A nanobody against a DUF4060 family protein

The nanobody in this study covers a surface of a DUF4060 family protein made of strands and their adjoining loops. Arginines and glutamates lie close together there, interspersed with nonpolar side chains. All structures and binding effects described here are computed, and none has been measured.

Target sequence: MRLIIRGEVTPTERIAINEALEAHKKKYNRTGIIVSHKIKIGKNIYPVEIENCRKSYMVTLRNKRQRL

Starting nanobody sequence: QGQLVESGGGLVQPGGSLRLSCADAGSISDYRAMGWYRQAPGKERELVARIYSDGSTDYADFVKGRFTISRDNAKSTLYLQMNSLKPEDTAMYYCAKILYYIDGPSKIYWGQGTRVTVSA

Predicted complex (target, then binder):
């Protein structure tokens, strides 16, 4: 299954995305659902949106600042 | 409650064109994206095209430039222009409005669908 990342990401961000994708596959492996996962990159927490598009996973790392 | 009403489906020959419309009659104006999904009998629902609130778009690989998603904000209407239609495009086509969540599944409002049949 292809991985499509919308936008540019750093190598560190790609590692975090791949971890979120593995967690997503364990829980949500079906089409027609978009799931946000919280990922930690450095000191910040970002949402990553993941969708199974049948032949690919489409992933968007949202560049939002969150306060805990 | 975000009522979505699709139209524009029908029977068309291979190589033909259709334009699907989705009227957004609901009052929800703050959303992440709108999109078109399709489902053929015995298959899972699949993404066809999506347009985000910032105007950026995504297309499924099988579209290969044949379809164009657009939105007319003045009319609150989402469109899918489908050209060079193939028999494998035969499916029920659904409009979707996607709300944003920070954690967990997104809230998606679905239309009832419009049928597209591509047959000689």
């Amino acid at each position: 299954m292809r991985l499509i990342i919308r936008g540019e990401v750093t190598p560190t961000e790609r590692i975090a995305i791949n971890e979120a994708l593995e967690a997503h596959k364990k829980k949500y492996n079906r089409t027609g659902i978009i799931v946000s996962h919280k990922i930690k990159i450095g000191k910040n927490i970002y949402p990553v949106e993941i969708e199974n598009c049948r032949k690919s996973y489409m992933v968007t790392l949202r560049n939002k600042r969150q306060r805990l | 409650q975000g009522q979505l009403v699709e139209s524009g489906g029908g029977l068309v020959q291979p190589g033909g064109s259709l334009r699907l419309s989705c009227a957004d009659a609901g009052s929800i104006s703050d959303y992440r994206a709108m999109g078109w999904y399709r489902q053929a009998p015995g298959k899972e629902r699949e993404l066809v095209a999506r347009i985000y609130s910032d105007g950026s778009t995504d297309y499924a690989d099988f579209v290969k430039g044949r379809f164009t998603i657009s939105r007319d904000n003045a009319k609150s209407t989402l469109y899918l222009q489908m050209n060079s239609l193939k028999p494998e495009d035969t499916a029920m086509y659904y409009c979707a409005k996607i709300l944003y969540y920070i954690d967990g599944p997104s809230k998606i409002y679905w239309g009832q669908g419009t049928r597209v049949t591509v047959s000689a």

Residues are numbered sequentially along each chain, without an antibody scheme. The binder meets the target through its framework and its three variable loops, CDR1, CDR2 and CDR3. Each design is compared with the baseline, the best sequence so far, which is initially the starting nanobody.

The swap R50→F, in CDR2, is predicted to weaken binding. Binder R50 forms a salt bridge with target E51, which a phenyl ring cannot reproduce. The variant has no reliable placement on the target, so the lost charge pair is only a likely explanation. The baseline keeps R50.

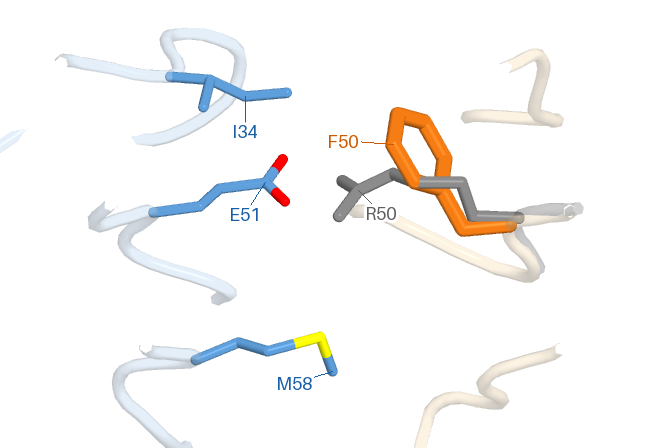
R50→F is overlaid on the earlier pose near target I34, E51 and M58, with the old side chain gray, the new one orange and target residues blue. Each close-up shows one of several predicted models, with close polar atoms joined by dashes; some don't hold up in repeat predictions, and the text doesn't count them.

In CDR1, R32→Y gives a design that is predicted to bind more weakly. Binder R32 pairs with target E49 and rests against target R62, despite the positive charges of that residue and nearby target R6. Tyrosine's position is uncertain, but the salt bridge seems to be worth more than relief from repulsion.

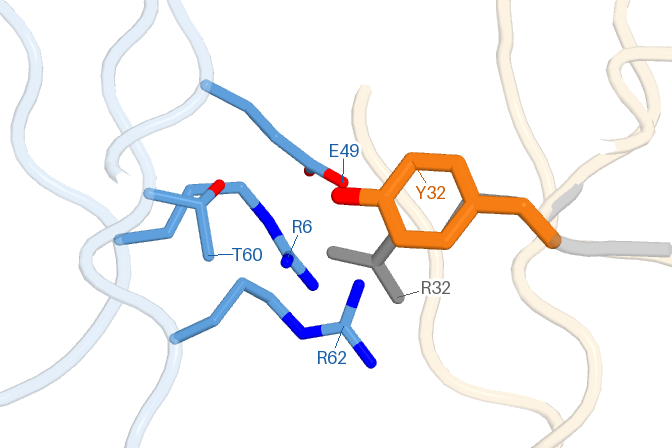
R32→Y is overlaid on the earlier pose beside target R6, E49, T60 and R62.

Enlarging a CDR2 ring with Y52→W is predicted to weaken binding. The tyrosine lies against target R6, a common arrangement for an aromatic ring and an arginine. Tryptophan is also aromatic, so its shape may be the difficulty, although the model cannot place this variant dependably.

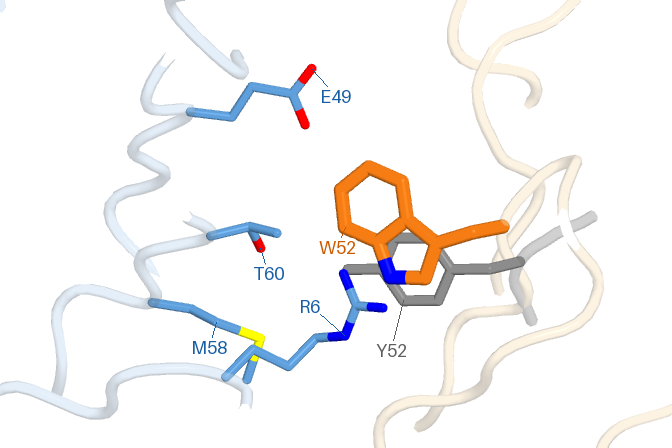
Y52→W is shown with target R6, E49, M58 and T60.

With R32→D in CDR1 and G104→Q in CDR3, the nanobody is predicted to bind more weakly. Aspartate would face target E49 with a like charge, and glutamine adds bulk where binder G104 hydrogen bonds to target S36, backbone to backbone. No clear binding arrangement emerges, and either swap could be responsible.

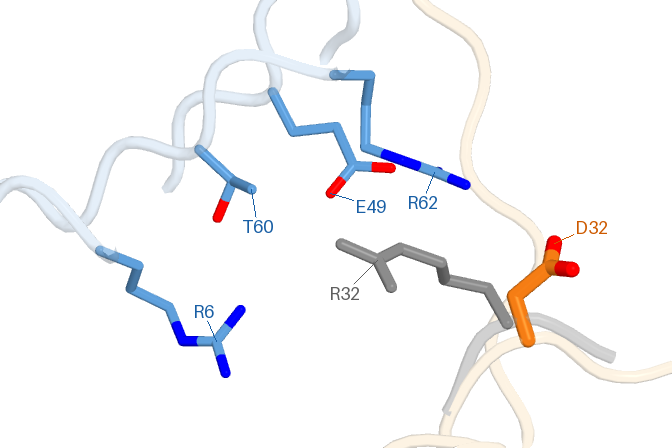
R32→D is overlaid on the earlier pose among target R6, E49, T60 and R62.

Pairing R32→K with the CDR3 swap Y100→Q is predicted to weaken binding. Lysine keeps the charge that attracts target E49 but lacks arginine's broad, flat tip, while glutamine removes a ring that rests on target R62 and K64. The new contacts are unresolved and the two effects inseparable. The starting sequence remains the baseline.

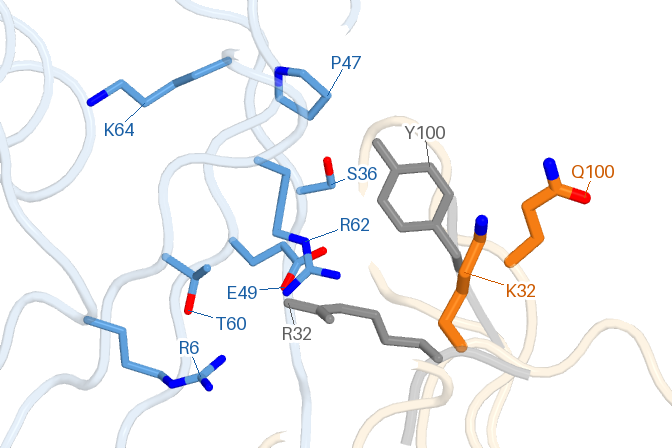
R32→K and Y100→Q appear with target residues including R6, E49, R62 and K64.

The CDR2 swap D58→Y is predicted to strengthen binding. The aspartate touches target M58 and forms a salt bridge with target R6, whereas tyrosine keeps only the methionine contact. Elsewhere, binder I108 settles against target I34, and binder W110 against target G32. A ring plausibly suits the nonpolar methionine well enough to repay the lost salt bridge, though the added packing elsewhere may contribute. This design becomes the baseline.

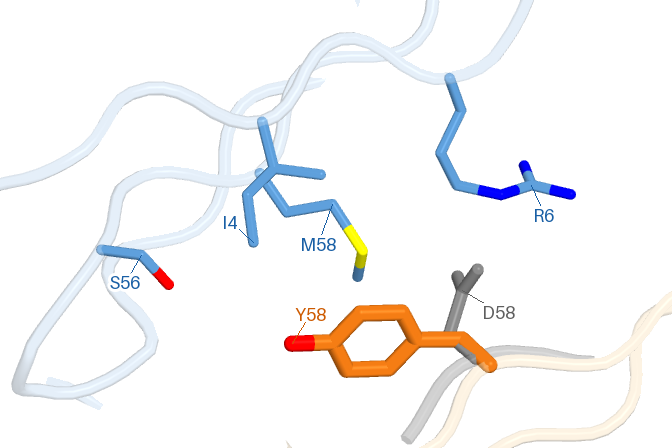
D58→Y is shown with target I4, R6, S56 and M58.

A design carrying I102→E in CDR3 is predicted to bind more tightly. Both side chains only graze target S36, K38 and P47, although binder Y100 gains contact with target E49. Glutamate may be more comfortable than isoleucine at so lightly engaged a site, but its own contacts do not explain the gain. The swap is carried forward.

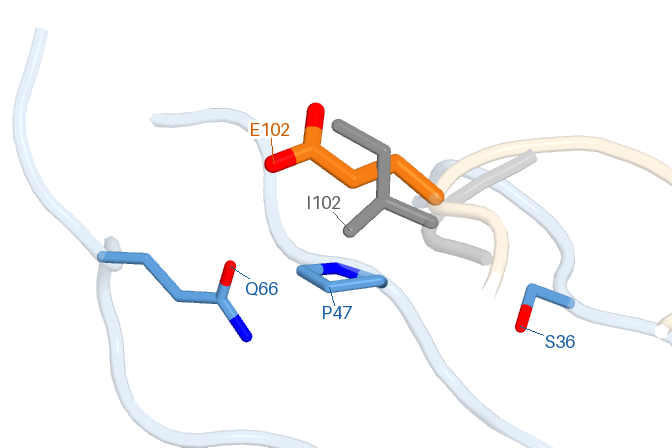
I102→E appears beside target S36, P47 and Q66.

Together, R32→K and Y100→N are predicted to weaken binding greatly. In this baseline, binder R32 pairs with target E49, and binder Y100 lies across target P47, E49 and R62. Both swaps thus alter the same patch, perhaps leaving it poorly covered, but the modelled complex is too uncertain to show how. Neither is kept.

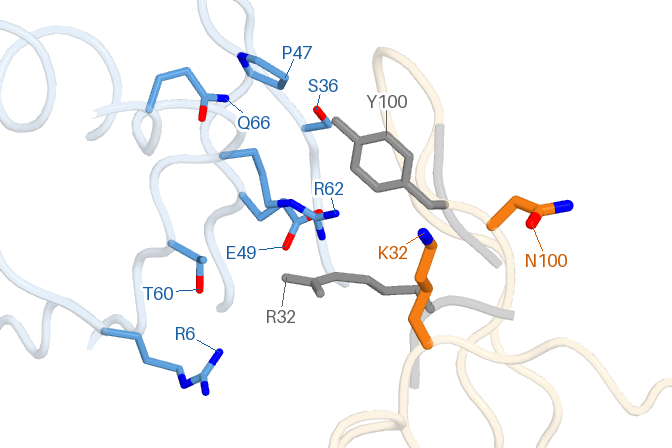
R32→K and Y100→N are shown with target residues including R6, P47, E49 and R62.

Combining I98→V and Y101→H in CDR3 is predicted to strengthen binding. The smaller valine preserves the nonpolar contact with target I34. Binder residue 101 retains its backbone hydrogen bond to target S36 and adds one to target R62, while packing against target E49 passes from binder Y100 to binder R32. The loop may sit better as a whole, though neither swap can be credited alone. Both enter the baseline.

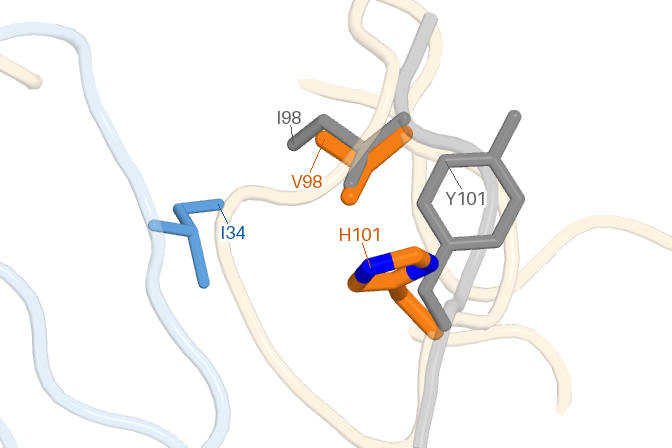
I98→V and Y101→H are shown with target I34.

Further along CDR3, P105→W is predicted to weaken binding sharply. Proline rests on target Y28, and tryptophan extends that contact to target I33 and V35. Binder S106 also gains a hydrogen bond to target E49, but binder H101 loses its bond to target S36 and binder R32 its packing against E49. The large ring appears to win contact by disturbing its surroundings, and proline stays.

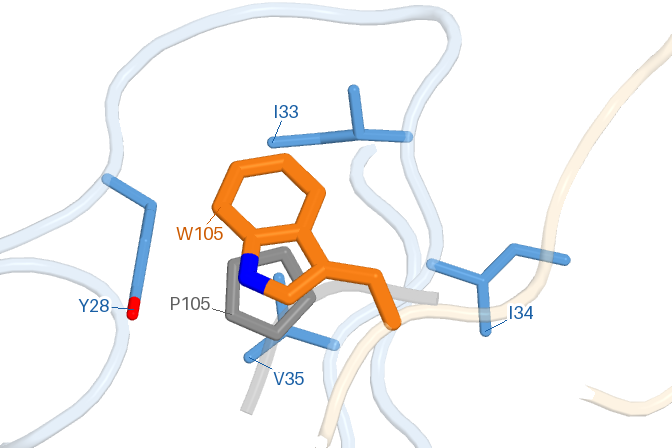
P105→W appears against target Y28, I33, I34 and V35.

The design with E102→Y and P105→S is predicted to bind more weakly. The binder shifts, leaving tyrosine without a consistent partner and serine just brushing target E49, in place of proline's contact with target Y28. New hydrogen bonds reach target E49 and R62, but binder V98 leaves target I34 and binder H101 loses its bond to target S36. Losing proline's rigidity is one possible cause, which this pair cannot isolate.

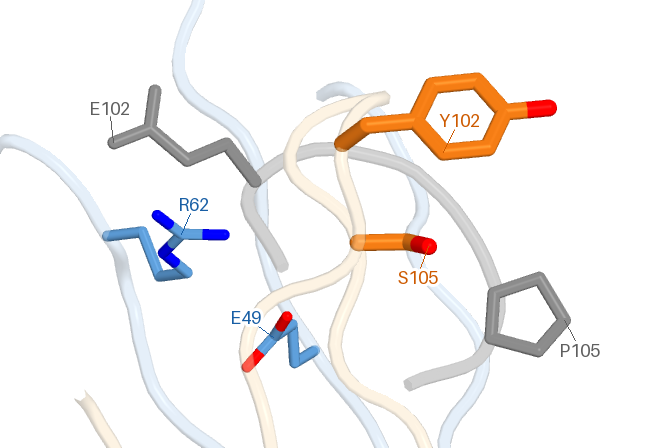
E102→Y and P105→S are shown near target E49 and R62, with the old binder overlaid on the new pose.

When R32→G accompanies Y58→L, the nanobody is predicted to bind far more weakly. Glycine removes the side chain that pairs with target E49, and leucine replaces a ring that now lies on target I4 and M58. The variant finds no convincing fit, so the share of each loss is unknown.

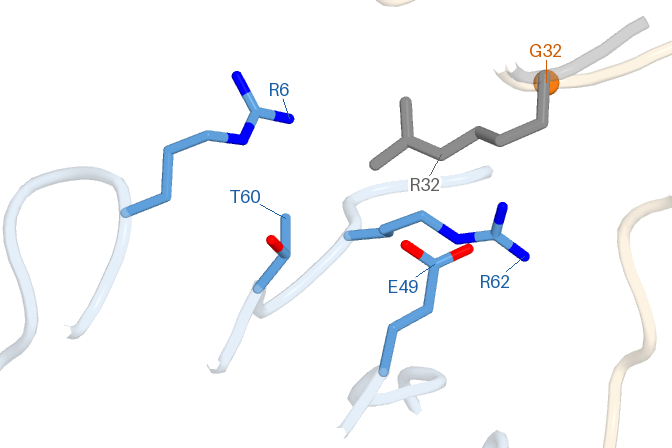
R32→G is shown among target R6, E49, T60 and R62.

The swap Y52→V is predicted to weaken binding by a large margin. Short, branched valine probably cannot cover target R6 as tyrosine does, although its contacts cannot be established. Since tryptophan also fares poorly, the site seems to prefer a ring of about tyrosine's size.

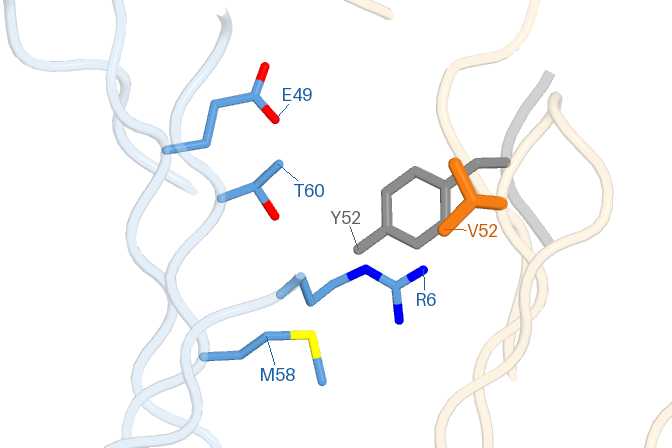
Y52→V appears with target R6, E49, M58 and T60.

A design combining R50→Y and G104→L is predicted to bind much more weakly. It gives up the charge that pairs with target E51 and adds a side chain where the binder backbone approaches target S36. Either could be costly, and there is no trustworthy structure to distinguish them. The baseline stands.

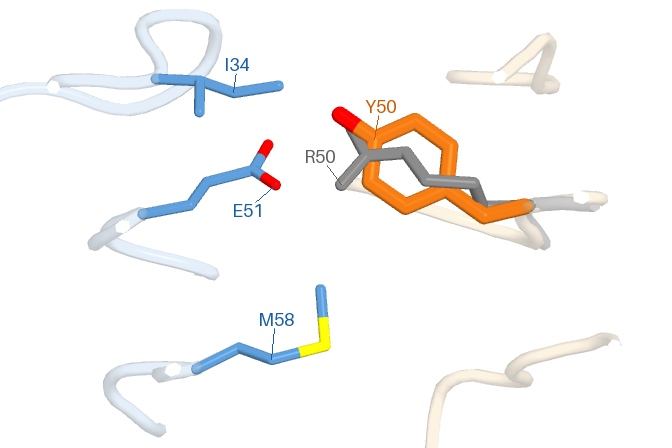
R50→Y is overlaid on the earlier pose beside target I34, E51 and M58.

On its own, Y100→Q is predicted to leave binding about the same. Tyrosine's packing against target R62 gives way to a hydrogen bond with that residue, and binder E102 gains contact with target P47. This apparently even trade points to R32→K as the liability in the earlier pairing, although the baseline has since changed. Y100 is retained.

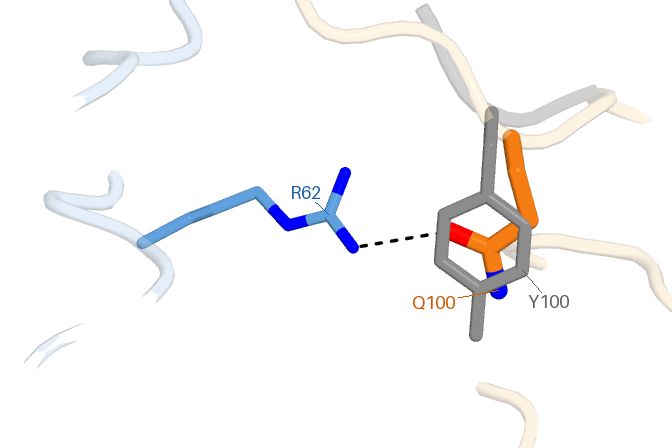
Y100→Q is shown beside target R62.

The CDR3 swap D103→G is predicted to weaken binding. Aspartate leans on target K38, whereas glycine scarcely reaches target S36, and binder H101 loses its backbone hydrogen bonds to target S36 and R62. Glycine's flexibility may loosen this stretch of the loop, and the swap is dropped.

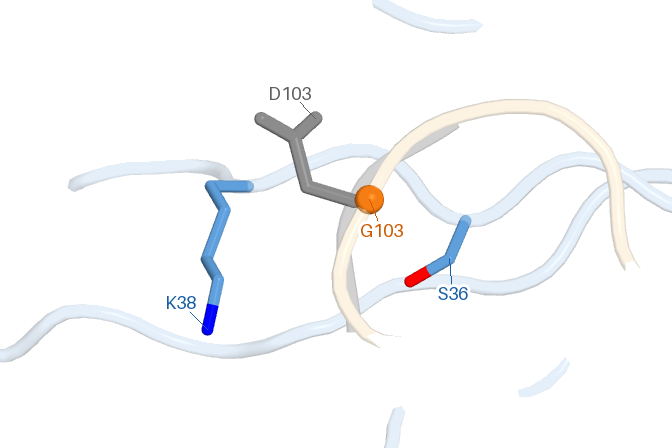
D103→G appears with target S36 and K38.

With E102→Y alone, predicted binding is essentially unchanged. Glutamate only skims the target, while tyrosine rests on target P47 and the neighboring binder D103 gains a salt bridge with target K38. Position 102 therefore seems not to need a negative charge, and P105→S becomes the likelier cause of the loss when the two swaps are combined. The baseline keeps E102.

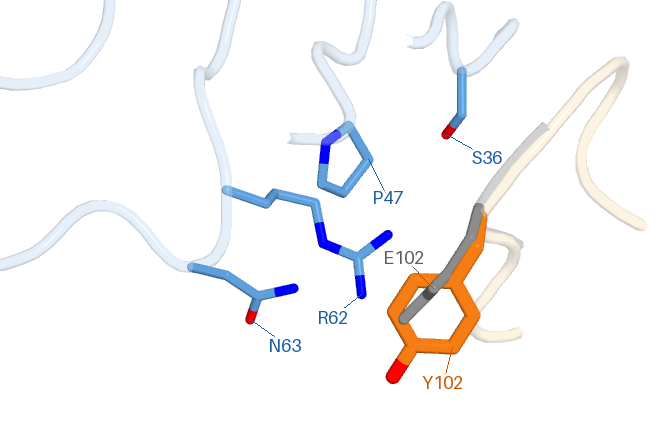
E102→Y is shown with target S36, P47, R62 and N63.

Lengthening a side chain by D103→E is predicted to make little difference to binding. Both acids lie against target K38, whose long, flexible side chain can presumably accommodate either. The baseline is unchanged.

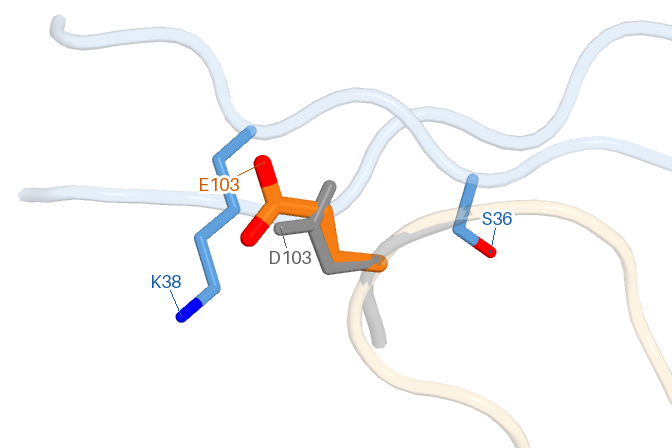
D103→E appears beside target S36 and K38.

The best design overall carries D58→Y, I98→V, Y101→H and I102→E. It is predicted to bind far more tightly than the starting nanobody, with moderate confidence in the modelled interface.

Final nanobody sequence: QGQLVESGGGLVQPGGSLRLSCADAGSISDYRAMGWYRQAPGKERELVARIYSDGSTYYADFVKGRFTISRDNAKSTLYLQMNSLKPEDTAMYYCAKVLYHEDGPSKIYWGQGTRVTVSA

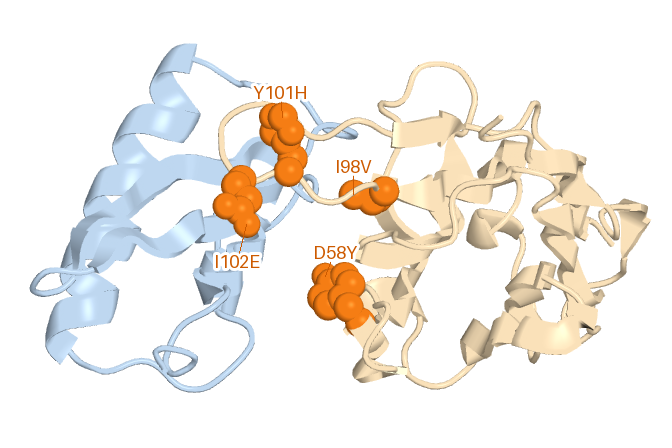
The whole final complex is shown with the target pale blue, the binder pale orange and the side chains that differ from the start as orange spheres.

Against this target, the predictions favor binder arginines at 32 and 50, opposite target E49 and E51, and binder tyrosines at 52 and 58, the first against target R6 and the second over target I4 and M58. The framework adds salt bridges from binder E46 and D61 to target R54 and R2, respectively, though no swap tests them.

In CDR3, they favor V98 together with H101, and a backbone that can hydrogen bond to target I34, S36 and R62. That arrangement appears best served by an acid of either length at binder position 103, proline at 105 and probably glycine at 104, which is only changed alongside other swaps. There is more freedom at 100, where tyrosine or glutamine serves, and at 102, where glutamate or tyrosine does. The changes to avoid are replacing either arginine, resizing the ring at 52, removing the side chain at 103, and adding bulk at 105 at the expense of the loop's backbone hydrogen bonding.